Designing a minibinder for Aliivibrio fischeri small ribosomal subunit protein uS8

Target sequence: MSMQDPISDMLTRVRNGQSANKVAVKMPSSKLKVAIAALLKAEGYIADFAVEGDIKPELEITLKYFQAKPVIEQIQRVSRPGLRVYKKNDALPSVMGGLGIAVVSTSKGLMSDRAARKAGLGGEIICYVA

Starting binder sequence: DPDEPFFRGLSPEERRERRRSRLFIVAESYLDRVAELFDPEEILDILERESRRALRDDPDDEEVRALLKRVKEAKRALAAAKARAAQ

Predicted structure:
Amino acid sequence: MSMQDPISDMLTRVRNGQSANKVAVKMPSSKLKVAIAALLKAEGYIADFAVEGDIKPELEITLKYFQAKPVIEQIQRVSRPGLRVYKKNDALPSVMGGLGIAVVSTSKGLMSDRAARKAGLGGEIICYVA
Amino acid sequence: DPDEPFFRGLSPEERRERRRSRLFIVAESYLDRVAELFDPEEILDILERESRRALRDDPDDEEVRALLKRVKEAKRALAAAKARAAQ
């Protein structure tokens, strides 16, 4: 577990929760974690997310399954503290030919590699999901 | 390179099966809600291409053949809807 990289912690909790067939996972909330959850929901990788609490808000992610298989089979941190990864629009990665996504942090917000390519934007590659 | 961690240690047959499994997960996530997606044309093109790849690997795969038919029907419906909106 890496307390120096809260996003890696988030992704590990999601990955472990999916492998254990959990209904949901919880973690301390942050703006970036919420943005990632929102994108994952919009892309169909999670069923839902919610933030509860005022002083110490908690993010809950409701996991998604298809035919008893986790919808998120693999999720991998790419850019991390100490080794950031940025790609220009024309070098944005594709995951499994488009059957997965790269989560890209752009000047216009967090979006999938498909959305970033269409917008003509590059950015920081946060993670790969498939 | 982004694909390598997803396929590390898998035989060619295991890689094909993982890709096939992924295809159905993506189709389940998108086909019934295509109009709500950011870029429905690109998603449908990806599903068609990957379905055809799976059929080249196993021409007798009736489940993939049925999926390809659904994808083609969805593409025709999207095109028809766009044509009506243009009139």

All structures here, and all verdicts on whether binding rises, falls or holds, are computed rather than measured.

1. Problem: Binder Ser21 hydrogen-bonds to target Lys69, Ile25 rests on target Phe66, Val71 and Glu73, Ile43 meets target Arg114, and Ala54 makes no lasting contact. How does the S21A, I25V, I43F, A54V variant compare with the starting design? Solution: It is predicted to bind more weakly, so the starting design remains the current lead. Ala21 loses the hydrogen bond, Val25 reaches only Val71, Phe43 grazes Arg114, and Val54 stays off the interface. These losses probably add up, though none is tested alone.

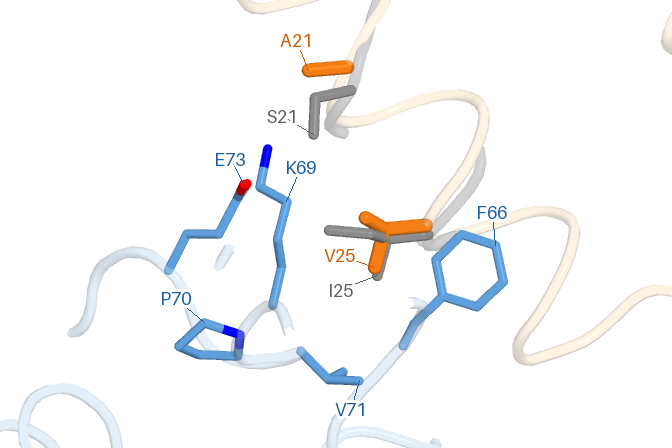
I25V and S21A near target Phe66, Lys69, Val71 and Glu73, with old side chains gray, new ones orange and target residues blue. Only one of the repeated predictions is pictured each time, with dashes for its possible hydrogen bonds; the text goes by what most predictions agree on, which may be fewer bonds.

2. Problem: Binder Pro5 lies against target Gln76, and Glu28 against target Phe66. Are P5V and E28Y an improvement? Solution: No, predicted binding is about the same, and neither is kept. Val5 retains Gln76 and adds packing and a backbone hydrogen bond with target Gln74, while Tyr28 still meets Phe66. The extra contacts bring no evident benefit.

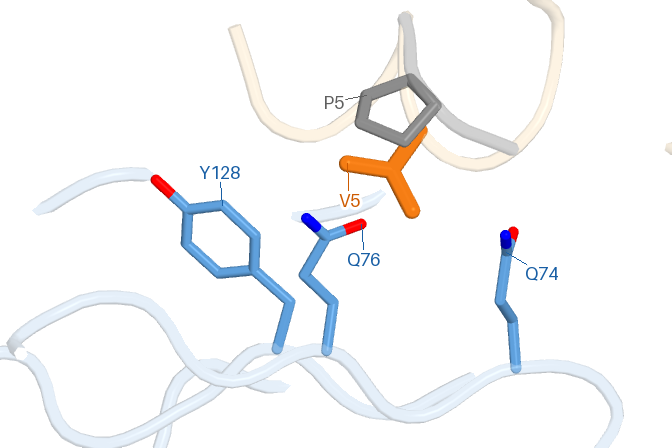
P5V beside target Gln74, Gln76 and Tyr128.

3. Problem: Binder Pro2, in the first helix, sits on target Pro93 and Tyr128, while Leu23 only brushes target Leu99. Do P2D and L23E damage the interface? Solution: Yes, modelled binding suffers, and both are dropped. Glu23 reaches Leu99, but Asp2 has no stable partner and binder Asp3 lets go of target Met96. A charged side chain is probably a poor replacement for proline against two rings.

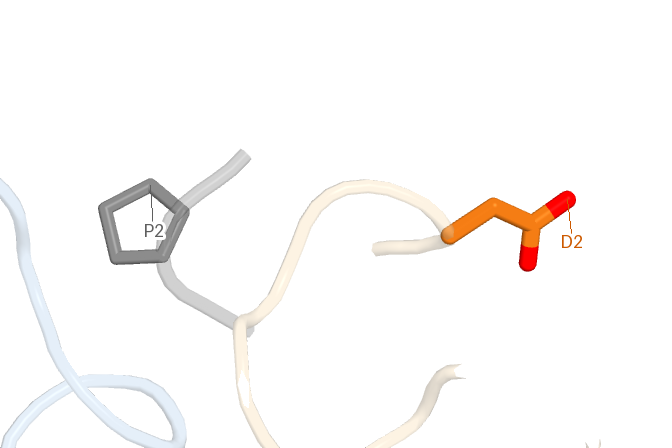
P2D, with the old binder laid onto the new pose.

4. Problem: Binder Arg22, in the second helix, forms a salt bridge with target Glu73, hydrogen-bonds to the Val71 backbone and touches Met96, Leu99 and Ala130. Does R22Q cost any binding? Solution: No, it gains predicted binding and becomes the current lead. Gln22 keeps the three nonpolar contacts and hydrogen-bonds to target Tyr45 and the Leu99 backbone. Binder Arg18 takes over the Glu73 salt bridge, and binder Leu23 settles onto Leu99. The shorter, neutral amide may suit this partly hydrophobic site while leaving Glu73 to another arginine.

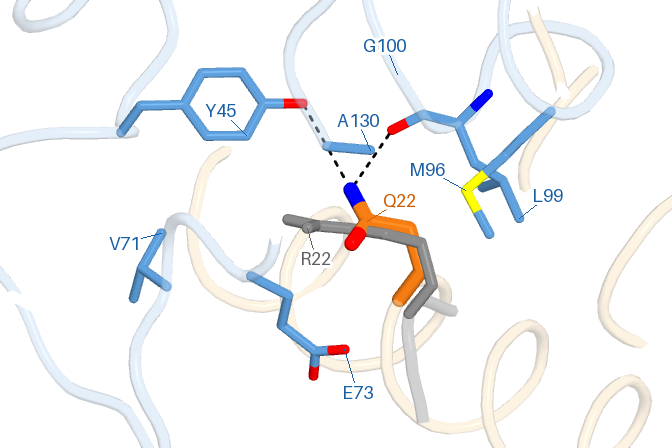
R22Q among target Tyr45, Val71, Glu73, Met96, Leu99 and Ala130.

5. Problem: Binder Tyr30 hydrogen-bonds to target Glu43 and Arg114, and binder Glu42 leans on that arginine; Ala54 and Ala66 lie away from the interface. How would binding shift with Y30L, E42D, A54I and A66K? Solution: It is expected to shift little, and the current lead stays. Leu30 touches Glu43 without hydrogen bonds, Asp42 hardly reaches Arg114, and Ile54 and Lys66 remain unengaged. Tyrosine's bonds may be dispensable, or offset by new contacts elsewhere.

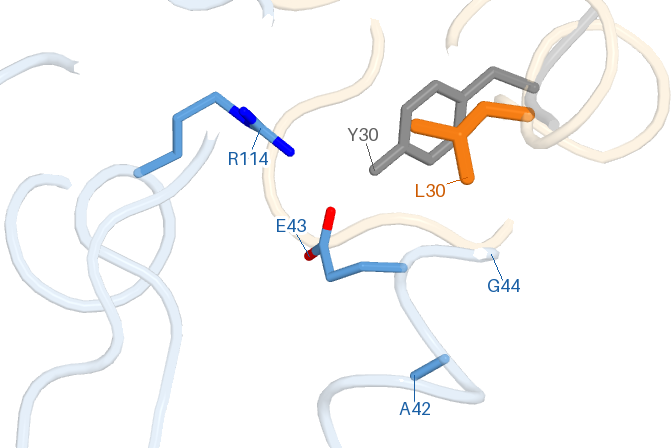
Y30L near target Glu43 and Arg114.

6. Problem: In the binder's second helix, Val26 touches target Leu99 and Ser29 hydrogen-bonds to the backbone of target Glu43. How does the V26T, S29L variant compare with the current lead? Solution: It is predicted to bind more tightly, and both substitutions carry forward. Thr26, similar in shape to valine, keeps the packing and adds a hydrogen bond to the Leu99 backbone. Leu29 covers target Gly44 and Tyr45, and binder Arg33 now bonds to the Glu43 backbone. Binder Gln22 loses both hydrogen bonds, but the combined gains apparently outweigh that.

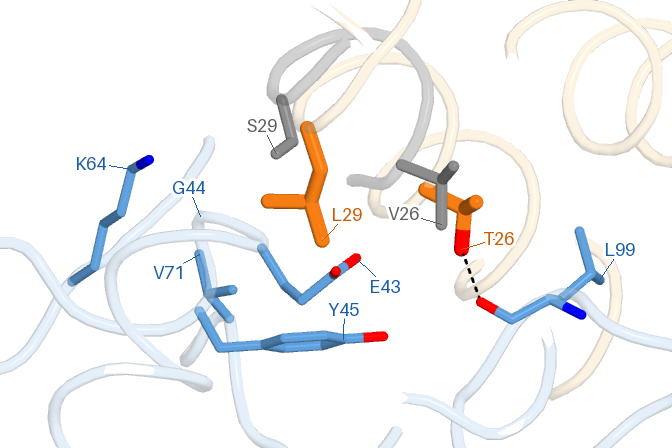
S29L and V26T near target Glu43, Gly44, Tyr45 and Leu99.

7. Problem: Binder Pro5 touches target Gln76 and Glu50 touches target Leu99, while Asp1 and Glu14 have no regular partners. Do D1S, P5F, E14Q and E50Q improve binding? Solution: Yes, slightly, by prediction, and all four enter the current lead. Phe5 spans target Gln76 and Tyr128, and Gln50 keeps Leu99 while hydrogen-bonding to the backbone of target Gly97. Ser1 and Gln14 stay unengaged. Aromatic packing or the amide's ability to donate a hydrogen bond could explain the small gain.

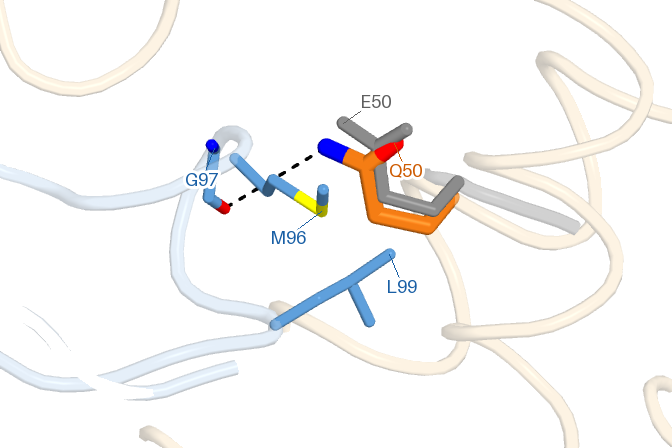
E50Q beside target Met96, Gly97 and Leu99.

8. Problem: Binder Pro2 now rests on target Pro93, Val95 and Tyr128. Arg18 engages target Glu73, Gln74 and Met96, Gln22 touches target Met96, Leu99 and Ala130, and Ile43 meets target Arg114. Do P2Y, R18H, Q22L and I43W harm the interface? Solution: Yes, computed binding is far worse, and none is kept. Tyr2 hydrogen-bonds to Tyr128 but loses Val95, His18 makes only a hydrogen bond to Glu73, Leu22 keeps glutamine's contacts, and Trp43 skims Arg114. Binder Phe6 also loses part of its packing. That disturbance and the missing salt bridge are plausible causes, but no single substitution can be blamed.

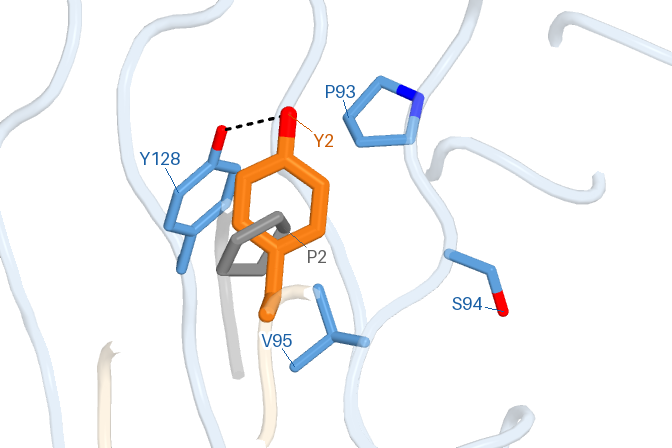
P2Y beside target Pro93, Ser94, Val95 and Tyr128.

9. Problem: Binder Pro2 occupies the target's Pro93, Val95 and Tyr128 patch, and Ser21 hydrogen-bonds to target Lys69. Is there a cost to P2L with S21Q? Solution: Yes, a slight one in predicted binding, so the current lead stands. Leu2 keeps proline's partners, while Gln21 touches Lys69 without bonding. Binder Asp3 loses its bond to the target Met96 backbone, and Arg18 its salt bridge to target Glu73. These polar losses may explain the dip.

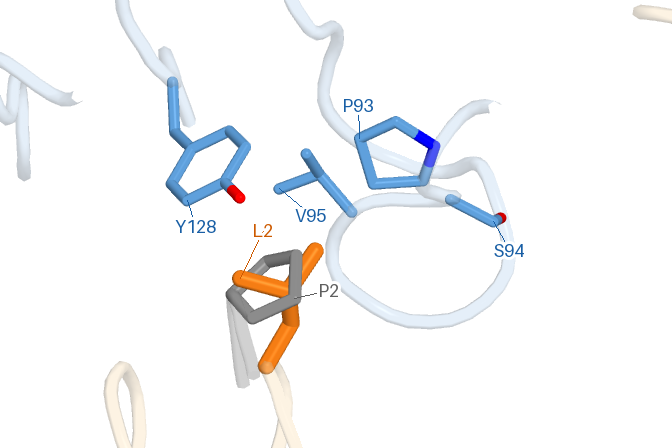
P2L near target Pro93, Ser94, Val95 and Tyr128.

10. Problem: Binder Pro2 and Ser21 start with those same partners, Gln22 lies on target Met96, Leu99 and Ala130, and Tyr30 bonds to target Glu43 and Arg114. Which way would P2I, S21Q, Q22F and Y30K move binding? Solution: It is expected to weaken, and the set is discarded. Ile2 loses target Val95 and Gln21 leaves target Lys69. Phe22 adds contact with target Glu73, and Lys30 trades tyrosine's hydrogen bonds for a salt bridge to Glu43. The additions apparently cannot cover the losses.

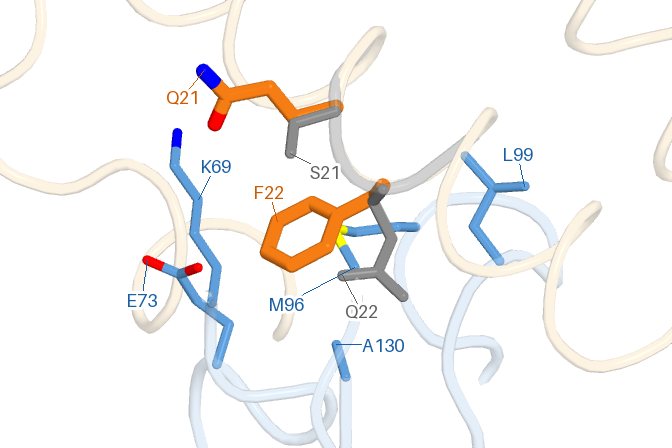
Q22F and S21Q near target Lys69, Glu73, Met96, Leu99 and Ala130.

11. Problem: Binder Pro2 sits on its usual patch, Phe5 on target Gln76 and Tyr128, and Leu29 on target Gly44 and Tyr45, while Tyr30 bonds to target Glu43 and Arg114. How does the P2D, F5V, L29I, Y30L variant compare? Solution: It binds more weakly in the model and is not adopted. Asp2 gains a backbone hydrogen bond with target Ser94 but leaves Val95 and Tyr128, and Val5 also leaves Tyr128. Ile29 adds target Val71, and Leu30 merely touches Glu43. Reduced packing around Tyr128 is a likely contributor.

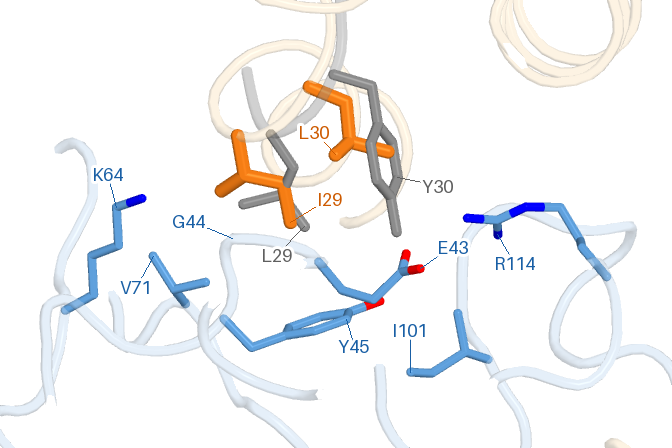
L29I and Y30L near target Glu43, Gly44, Tyr45, Val71 and Arg114.

12. Problem: Binder Phe7 rests on target Met96, and Tyr30 hydrogen-bonds to target Glu43 and Arg114. Is F7K with Y30W an improvement? Solution: No, predicted binding is neither better nor worse, and the current lead is unchanged. Lys7 disengages, though binder Arg19 now touches Met96. Trp30 bonds to the Glu43 backbone and lies against target Ile101 and Arg114. Both substitutions may be tolerated, or their effects may cancel.

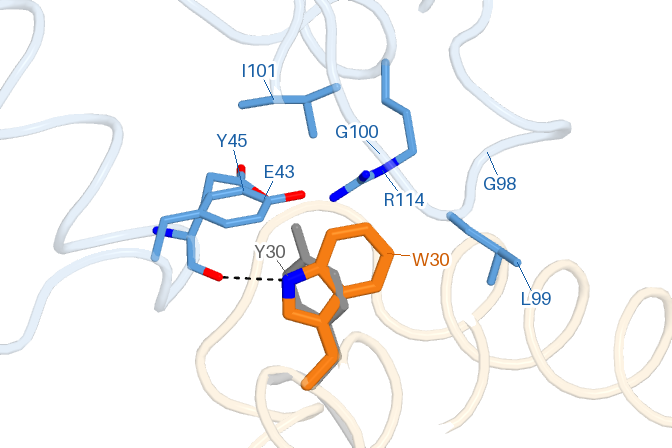
Y30W among target Glu43, Tyr45, Ile101 and Arg114.

13. Problem: Binder Phe5 contacts target Gln76 and Tyr128, and Gln22 contacts target Met96, Leu99 and Ala130. Do F5V and Q22R damage the interface? Solution: Yes, binding is predicted to suffer, and both are rejected. Val5 loses Tyr128. Arg22 keeps the packing, bonds to the backbones of target Val71 and Ala130, and pairs with target Glu73, which binder Arg18 releases. Together with trial 4, this suggests the two arginines compete for one carboxylate, although the smaller residue at position 5 may share the blame.

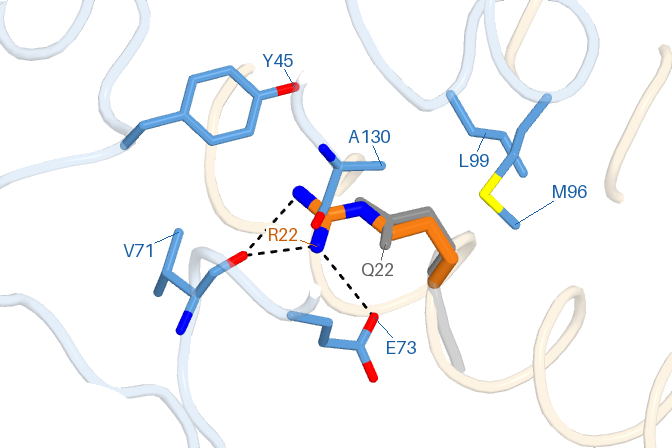
Q22R among target Val71, Glu73, Met96, Leu99 and Ala130.

14. Problem: Binder Leu29 covers target Gly44 and Tyr45. Does L29I alone cost anything? Solution: No, modelled binding holds, though the current lead keeps leucine. Ile29 covers the same residues and also reaches target Val71, while binder Gln50 loses its bond to target Gly97. Either branched hydrophobic side chain seems to fit, which points to the other substitutions as the trouble in trial 11.

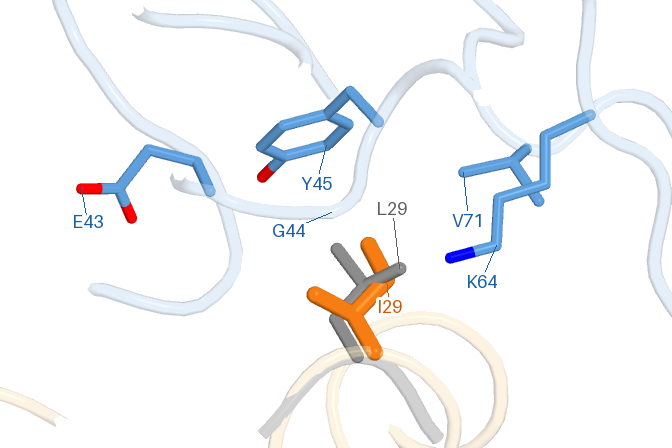
L29I beside target Gly44, Tyr45 and Val71.

15. Problem: Binder Ile43, in the third helix, lies against target Arg114. How would binding respond to I43Q? Solution: It is predicted to stay about level, and isoleucine is retained. Gln43 still touches Arg114, and binder Glu42 forms a salt bridge with that arginine as binder Tyr30 loses its hydrogen bonds. A flexible polar side chain appears acceptable here, with the neighbouring changes perhaps balancing out.

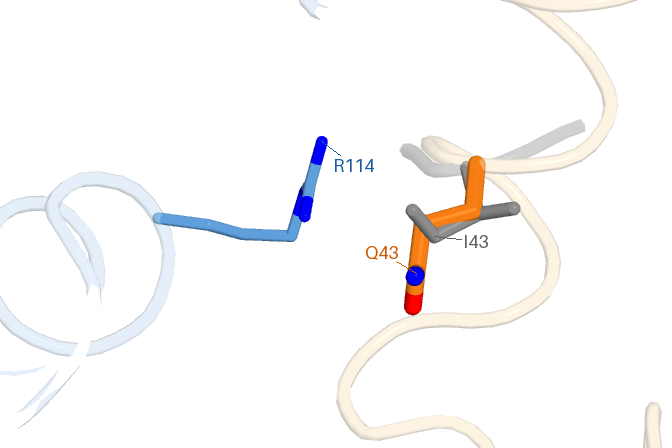
I43Q beside target Arg114.

The best design overall comes from trial 7 and carries D1S, P5F, E14Q, R22Q, V26T, S29L and E50Q. It is predicted to bind far better than the starting design, and its interface is modelled with confidence.

Final binder sequence: SPDEFFFRGLSPEQRRERRRSQLFITAELYLDRVAELFDPEEILDILERQSRRALRDDPDDEEVRALLKRVKEAKRALAAAKARAAQ

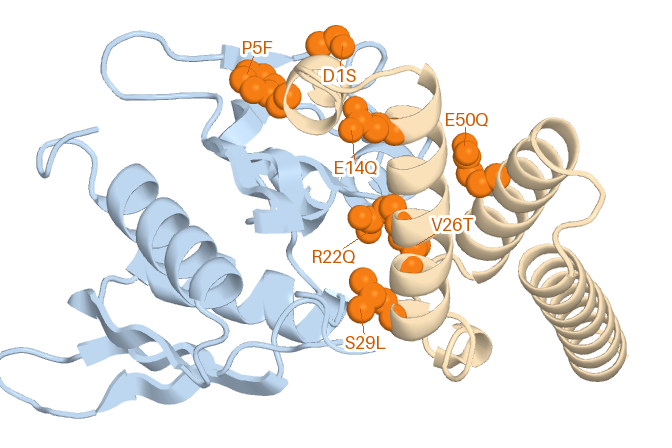
The final complex, with the target pale blue, the binder pale orange and side chains that differ from the start as orange spheres.

The predictions favor a first helix that lays nonpolar rings over target Pro93, Val95, Met96 and Tyr128, using binder Pro2, Phe5 and Phe6. In the second helix, they favor neutral Gln22 against target Met96, Leu99 and Ala130, leaving binder Arg18 to pair with target Glu73; R22Q is the only gain traced to a single substitution. They also favor binder Thr26 bonding to the target Leu99 backbone, together with leucine or isoleucine at 29 over target Gly44 and Tyr45. Binder Ser21, Ile25 and Gln50 look worth keeping for their contacts with target Lys69, Val71 and Gly97 respectively, while position 30 seems more permissive.

The predictions argue against arginine at binder position 22. Less firmly, because these changes always come in groups, they disfavor replacing Pro2, Arg18 or Ser21, shrinking Phe5 or Ile25, making position 22 hydrophobic, or placing a bulky aromatic at 43, where isoleucine or glutamine stays in touch with target Arg114.